# Designing a minibinder for a ferredoxin subunit

A protein surface that mixes carboxylates with aromatic and proline rings poses a chemical problem: a binder must cover the rings without stranding charges away from water. Such was the site on the non-heme iron oxygenase ferredoxin subunit from Mesorhizobium sp. YM1C-6-2. All structures and outcomes here came from computation, with nothing measured experimentally.

Target sequence, possibly one domain of the protein: MAEENTAGAAPEWVLAAGAHALASEDAMRFTHGGKCIAVYNLSGSFYATSGICTHEHAFMSEGYIDGETVECPLHQGLFNIRTGAALSPPVTKNLQTFKTKVENGQVYVLVE

Starting 66-residue minibinder: LLEFQIEMAMYRAEINMLKRAGDKEMLAIYRSEYKPLVAEYRKERLREAVKAAKATGESVEAVLNQ

Folding the sequences together gives this model.
Amino acid sequence: MAEENTAGAAPEWVLAAGAHALASEDAMRFTHGGKCIAVYNLSGSFYATSGICTHEHAFMSEGYIDGETVECPLHQGLFNIRTGAALSPPVTKNLQTFKTKVENGQVYVLVE
Amino acid sequence: LLEFQIEMAMYRAEINMLKRAGDKEMLAIYRSEYKPLVAEYRKERLREAVKAAKATGESVEAVLNQ
């Protein structure tokens, strides 16, 4: 298949935050290689998605989190945090997701 | 719709601050007030989509996804 649209960058594990620095049911924004990424802490389980809403330019890290869903802060479109699935208008396209891991109390995101 | 967006943003900012402070009691209160506010916004968005759909001949669903 064709290469990913990653401008020649190889995937790498990137340090995002200390696991205790991000409160439960909260999110943070970080940028790597020109990509805006949102990292979510859901009761000690960490997830990552594209940080930009697929409908309009809005930061997903500022969105309201309820259970496993996040609400885009601009027009309240809903996404599943684990899968990136678009769940309600006006969002129709899924968020990209990224693998995460926690090592030595630090959260890493696999950025492609 | 701008007034809703401003009020929702104010609630989200307070909710985030309360999460980080660990204030579970106040957090529950703010969440309980935020949810109906979003519901009112969604109703108003739907009302505007119905009007626009009538004007353009588009489906309401298509307008809501814009």

The binder's first two helices lay across the target's Tyr64, Glu71 and Gln76, beside acidic Glu25, Asp26 and Asp66. Its short third helix reached target Thr92. Each candidate was compared with the working design, the best up to that point.

## F4Y, R31K, S59K

These changes left predicted binding essentially unchanged and were not kept. In helix 2, Arg31 had hydrogen-bonded to target Tyr64 and the Ile65 backbone. Lys31 still lay against Tyr64 but traded those bonds for a salt bridge to Glu25, perhaps an even exchange. Positions 4 and 59 made no steady contact.

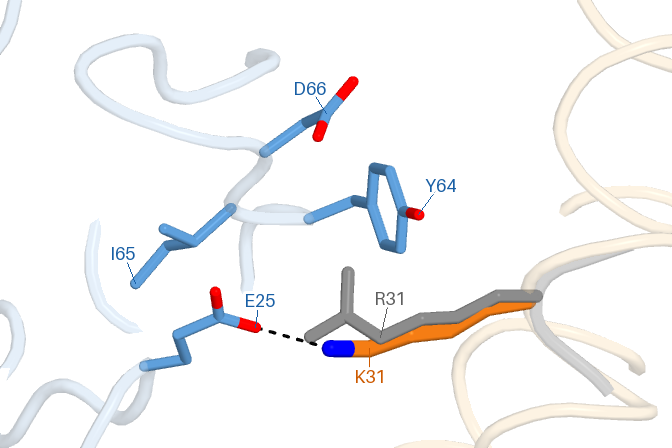
R31K near target Glu25, Tyr64, Ile65 and Asp66, with the old side chain gray, the new one orange and target residues blue. Throughout, dashed lines are the polar contacts of just the one model drawn; the text follows the consensus of the predictions, so the two can differ.

## R12M, R42Y, N65Y

The predicted effect was negative, and the candidate could not be placed reliably. Arg12 in helix 1 and Arg42 in helix 2 had hydrogen-bonded to the target backbone at Pro73 and Gln76, while Asn65 had touched Thr92. Losing both guanidinium groups, which suit backbone carbonyls, may have mattered.

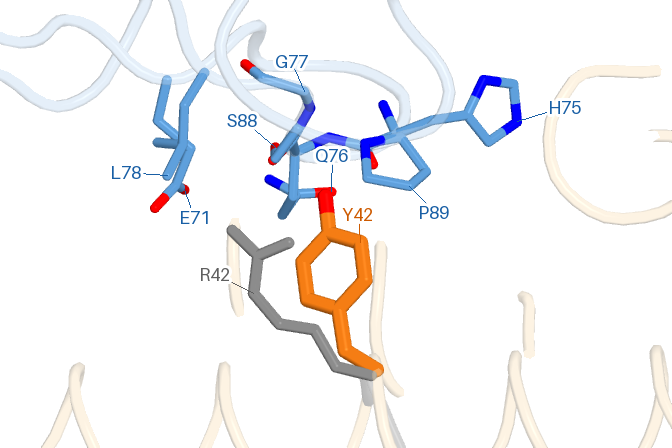
R42Y laid onto the earlier pose, near target Glu71, Gln76 and Leu78.

## R31K, Y34W, N65H

Predicted binding was reduced. Lys31 again paired with target Glu25, Trp34 preserved the tyrosine's contacts with Tyr64 and Glu71, and His65 added Pro89 and Pro90. However, binder Arg12 came away from Tyr64, possibly offsetting the extra coverage.

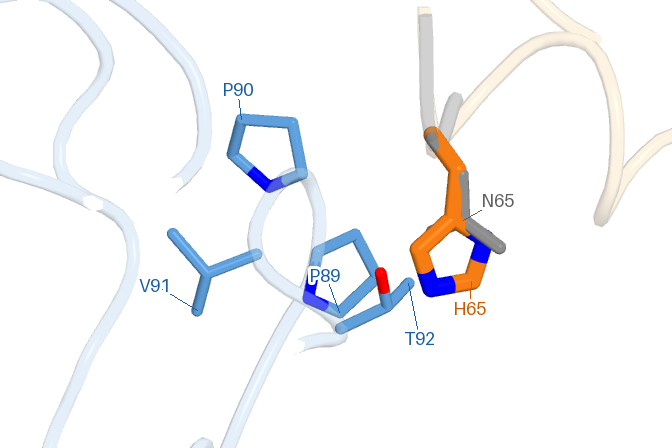
N65H beside target Pro89, Pro90 and Thr92.

## I15T, R20Q, R45E

This combination was computed to be strongly unfavorable, with no dependable binding geometry. Ile15 had covered target Tyr64, Arg20 had paired with Asp26, and Arg45 had rested on Pro90. Less hydrophobic cover and a more negative charge probably suited this acidic site poorly.

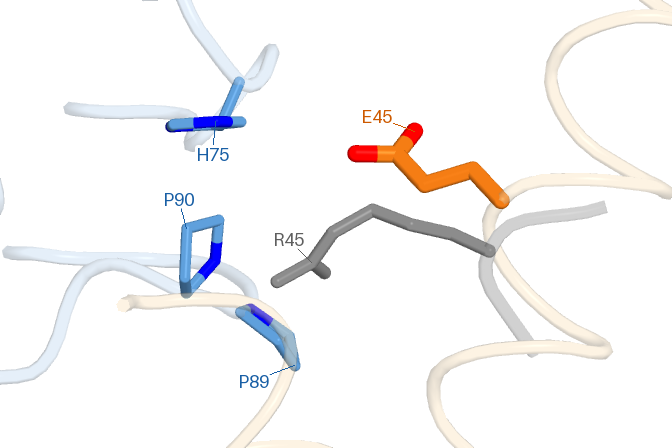
R45E laid onto the earlier pose, near target His75, Pro89 and Pro90.

## R31M, Y41E, N65V

Predicted binding fell sharply, and the placement became uncertain. Methionine could not supply Arg31's hydrogen bonds, glutamate replaced the ring lying on target Gln76, and valine altered the residue touching Thr92. Any of these could have contributed.

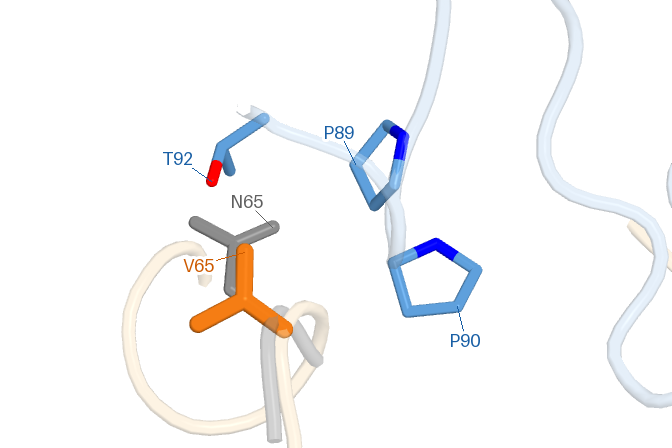
N65V near target Pro89, Pro90 and Thr92.

## R31K, R45M, E48L, S59G

The predicted effect was strongly negative, leaving no trustworthy arrangement. Glu48 and Ser59 had lacked steady contacts, and Lys31 had been tolerated in the first candidate. Removing Arg45 from beside target Pro90 was one suspect, though effects on the binder's fold were also possible.

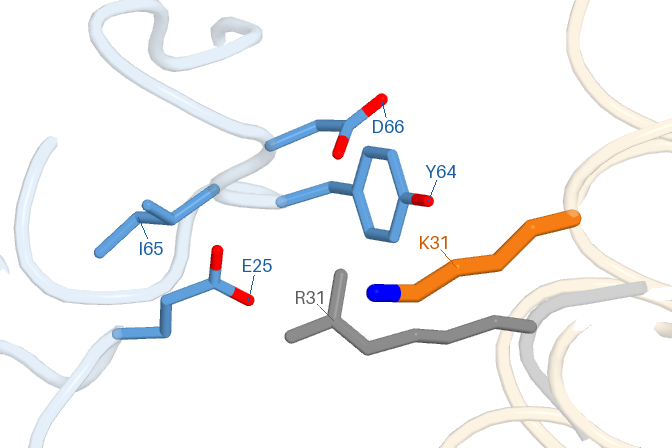
R31K near target Glu25, Tyr64, Ile65 and Asp66.

## P36R, R45Q, N65H

Here predicted binding was reduced. Position 36 stayed off the interface, His65 again reached the target's prolines, and binder Gln5 gained a hydrogen bond to Gln76. Gln45, shorter than arginine and neutral, left Pro90 and only grazed His75, which may have outweighed those gains.

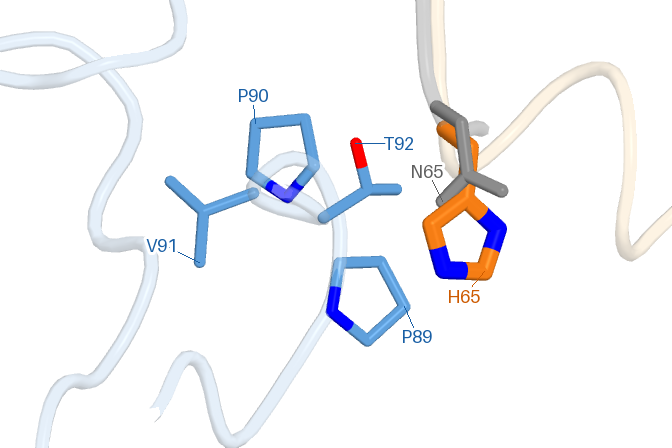
N65H alongside target Pro89, Pro90 and Thr92.

## N16K, R31K, K35E

Predicted binding was improved, and this became the working design. In helix 1, Asn16 had only brushed the target, whereas the longer, cationic Lys16 reached Asp26 and the Ser61 backbone. Glu35 gave up lysine's salt bridge to target Asp66 and sat near that like charge, but lay against Tyr64 and hydrogen-bonded to it.

Lys31 now bridged both Glu25 and Asp66, and binder Lys19 gained a bond to the Ile65 backbone. The changes seemed to work as a network, with one residue taking over a partner that another released.

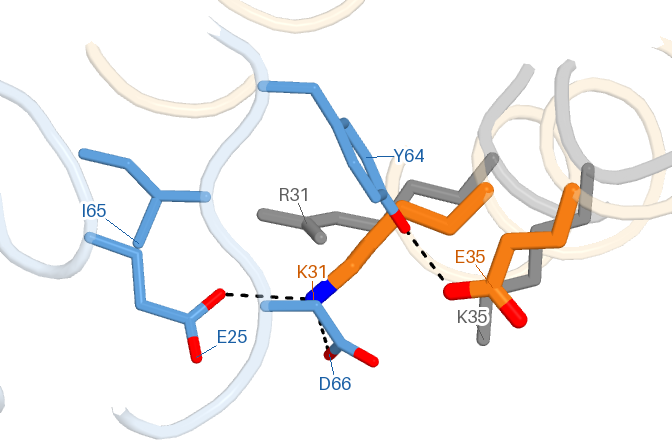
R31K and K35E around target Glu25, Tyr64, Ile65 and Asp66.

## M17R, Y41H, A52E, E58Q

These changes were computed to be favorable and were carried forward. Only position 41 contacted the target, and the smaller histidine merely skimmed Gln76. Elsewhere, binder Arg42 gained a salt bridge to Glu71 and contact with Gln76, and Lys16 bonded to the Ala27 backbone. Met8 lost Gln76, and Arg12 its bond to Pro73. The benefit may therefore have been indirect.

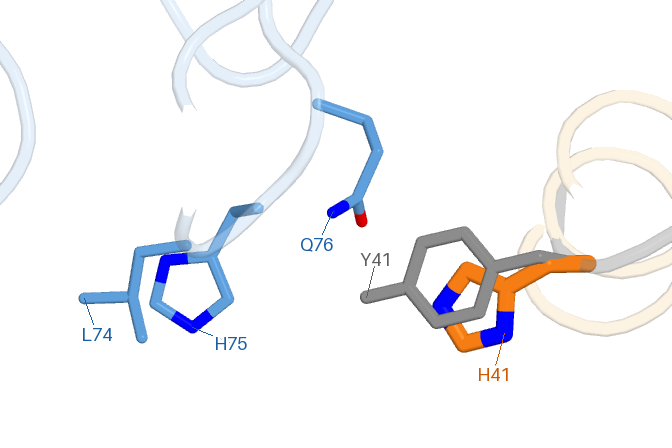
Y41H near target Leu74, His75 and Gln76.

## F4Y, P36A, E61L

The predicted effect was positive, so the working design took all three. Tyr4 lost phenylalanine's faint touch on target Gln76, and Leu61 in helix 3 just reached Pro89. Binder Met8 regained Gln76, while Arg42 left Leu78. These small shifts explained little. Ala36 made no contact, but replacing proline may have steadied helix 2.

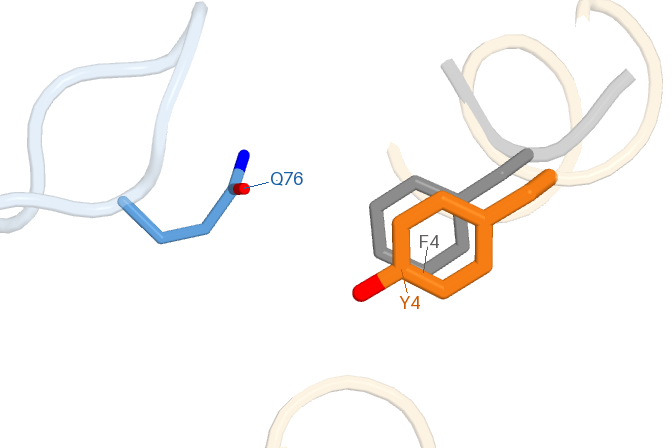
F4Y near target Gln76.

## E35R, V38F, Q66P

A large reduction in predicted binding followed, and the complex was poorly defined. Arginine removed the carboxylate bonded to target Tyr64, and phenylalanine may have crowded Val38's place against Glu71 and Gln76. Proline constrained the terminal backbone that had bonded to His55.

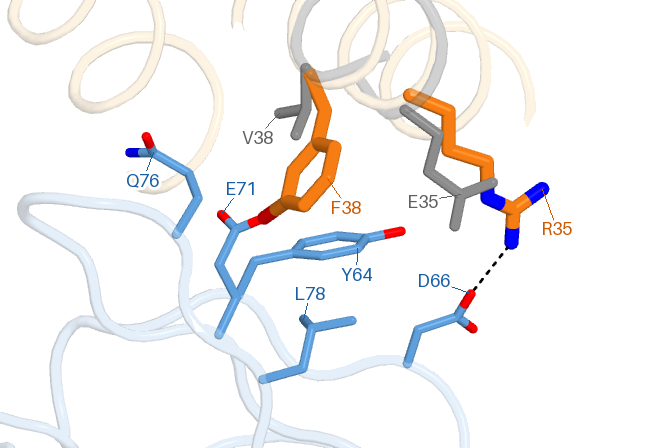
V38F and E35R near target Tyr64, Asp66, Glu71 and Gln76.

## R12F, R42I, R45Q, N65F

This set was computed to be highly unfavorable, with no credible placement. Binder Arg12, Arg42 and Arg45 had bonded to the target backbone at Glu62, Gln76 and His75, respectively, and Arg42 had also paired with Glu71. Neutral replacements probably undid that anchoring, while Phe65 added bulk where asparagine had met Thr92.

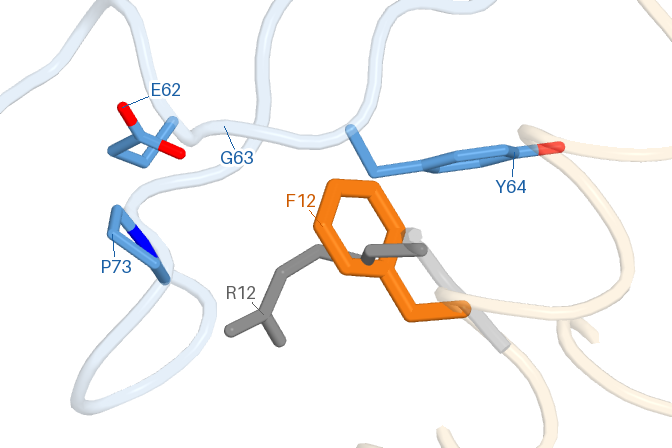
R12F near target Glu62, Gly63, Tyr64 and Pro73.

## M8R, Y34H, N65Y

Predicted binding was greatly reduced, and the binder shifted position. Arg8 left methionine's partner, target Gln76, for Tyr64 and the Glu62 backbone, where Arg12 lost its bond. His34 kept Tyr64 but lost Glu71, perhaps for lack of reach. New contacts from Tyr65 to the prolines and from Tyr4 to Glu71 and Gln76 apparently did not compensate.

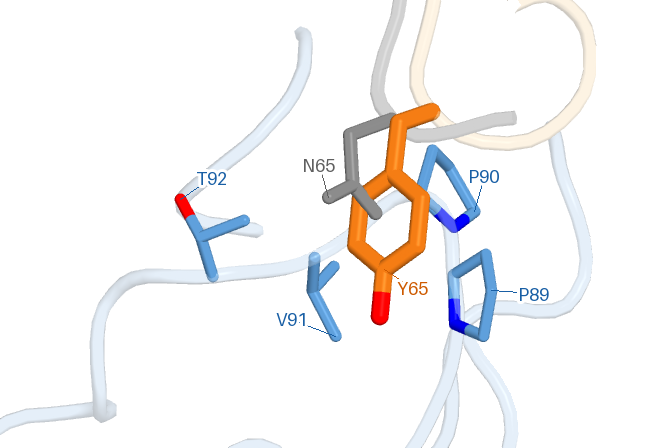
N65Y beside target Pro89, Pro90 and Thr92.

## R12H, R20A, K31L, R45K

The predicted effect was markedly negative, and the binding mode was unresolved. Ala20 and Leu31 could not form the salt bridges to target Asp26, Glu25 and Asp66. Histidine and lysine may also have imitated poorly the arginines bonded to the Glu62 and His75 backbones.

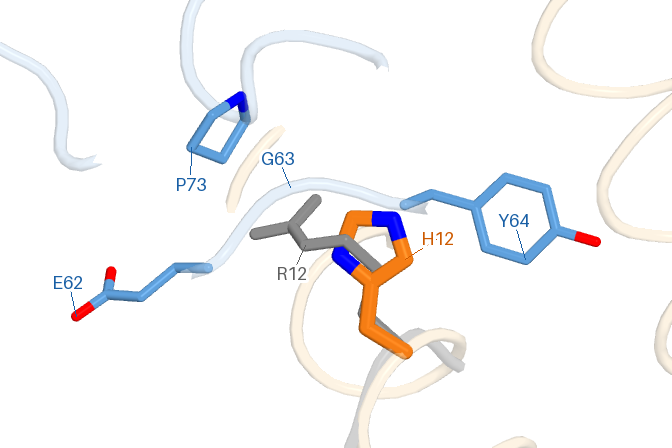
R12H near target Glu62, Gly63, Tyr64 and Pro73.

## K16N, K31R, R45M

Predicted binding dropped steeply. Arg31 kept both salt bridges and added hydrogen bonds to target Tyr64 and Ile65, although binder Lys19 lost its own to Ile65. Asn16 gave up the Asp26 salt bridge and Ser61 bond, and Met45 lost His75. Those two lost cations seemed the likelier cause.

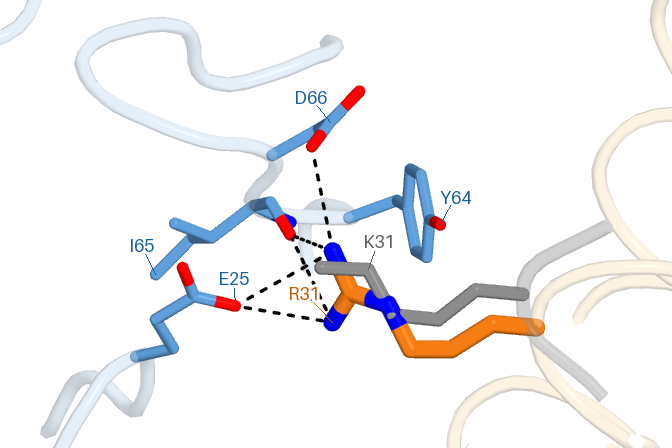
K31R among target Glu25, Tyr64, Ile65 and Asp66.

## K16V, E35A, V38I, Q66Y

These changes were computed to be very unfavorable. Val16 could not pair with target Asp26, and Ala35 lost Tyr64, so relieving the like charges near Asp66 did not rescue the candidate. Ile38 only brushed Glu71 and Gln76 despite being larger than valine, and Tyr66 lost the backbone bond to His55.

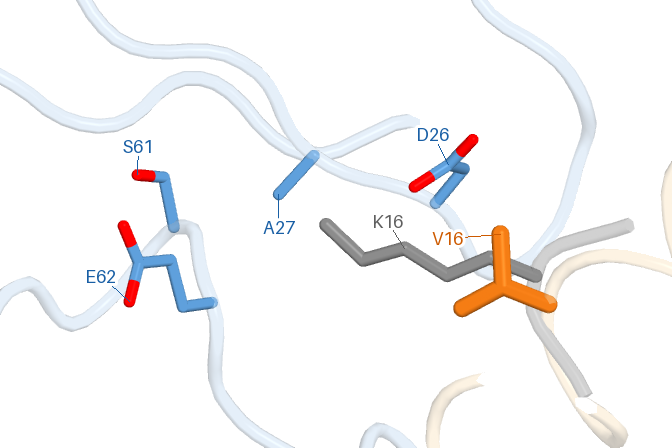
K16V near target Asp26, Ala27, Ser61 and Glu62.

## Y34K, V38H, Q66S

The predicted effect was severely negative, with the binder's position in doubt. Tyr34 had both covered target Tyr64 and bonded to Glu71, a double role that flexible lysine might not fill. Histidine put a polar ring in Val38's compact space, and serine altered the terminal residue beside His55.

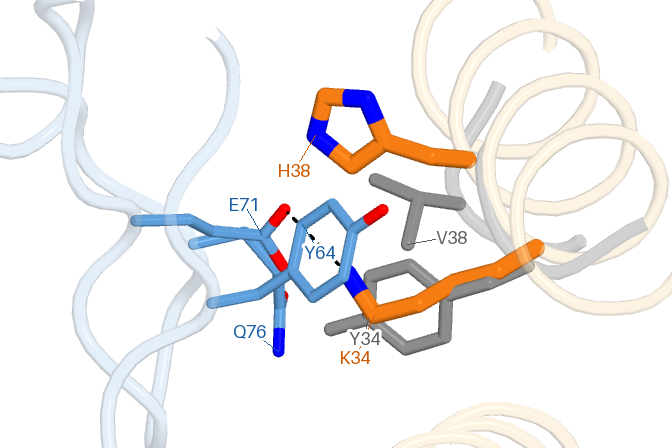
V38H and Y34K near target Tyr64, Glu71 and Gln76.

## L2R, M10Y, S59K

Predicted binding was improved, and the changes were adopted. None of these positions contacted the target steadily before or after, and binder Gln5 lost a bond to the Leu74 backbone, so contacts did not explain the gain. Added positive charge may have helped at a distance, though S59K had brought no evident benefit in the first candidate.

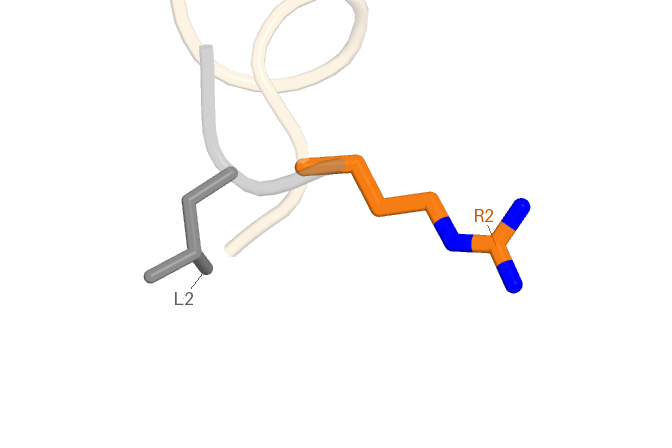
L2R, with no target residue close enough to draw.

## K31R, Y34S, R42K

Predicted binding was much reduced, and no convincing arrangement emerged. Both basic swaps preserved charge, but lysine may not have reproduced Arg42's bond to the target Gln76 backbone. Serine removed the ring spanning Tyr64 and Glu71, plausibly the greater loss.

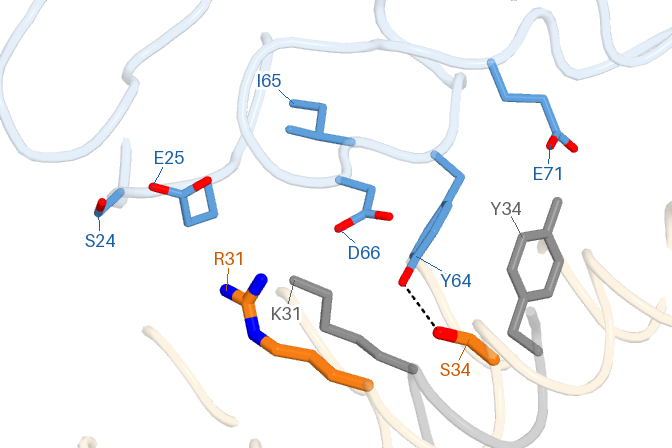
K31R and Y34S near target Glu25, Tyr64, Asp66 and Glu71.

## The resulting design

The best design carried N16K, R31K and K35E; M17R, Y41H, A52E and E58Q; F4Y, P36A and E61L; and L2R, M10Y and S59K. Its predicted binding was greatly improved over the start, with a confidently modelled interface.

Final sequence: LREYQIEMAYYRAEIKRLKRAGDKEMLAIYKSEYEALVAEHRKERLREAVKEAKATGQKVLAVLNQ

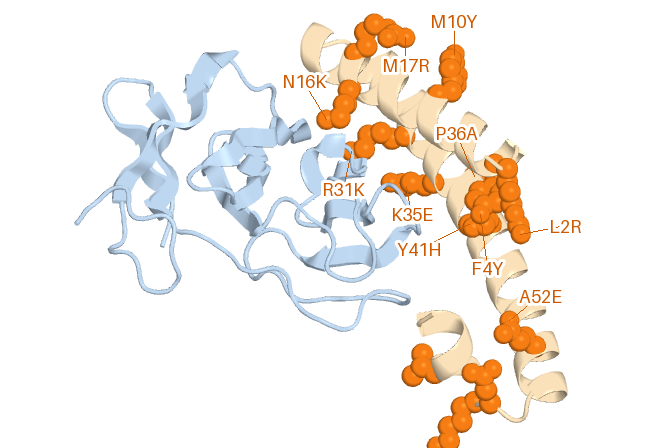
The final complex, with the target pale blue, the binder pale orange and side chains that differ from the start as orange spheres.

## What this target wants from a binder

The predictions favored long cationic side chains facing the target's acids: Lys16 and Arg20 at Asp26, and Lys31 between Glu25 and Asp66, with Lys19 bonding to nearby backbone. They favored surrounding target Tyr64 with Arg12, Ile15, Tyr34 and Glu35, combining nonpolar cover with hydrogen bonds. Tyr34 and compact Val38 met target Glu71, while Met8 and Arg42 held Gln76. At the edge, binder Leu64, Asn65 and Gln66 met Pro89, Thr92 and His55.

The predictions argued against replacing Arg12, Lys16, Tyr34, Arg42 or Arg45, although Arg45 had no steady contact in the final model. Enlarging position 38 or placing rings at 65 also accompanied poorer outcomes. Because changes always came in groups, these preferences remain inferences about individual positions.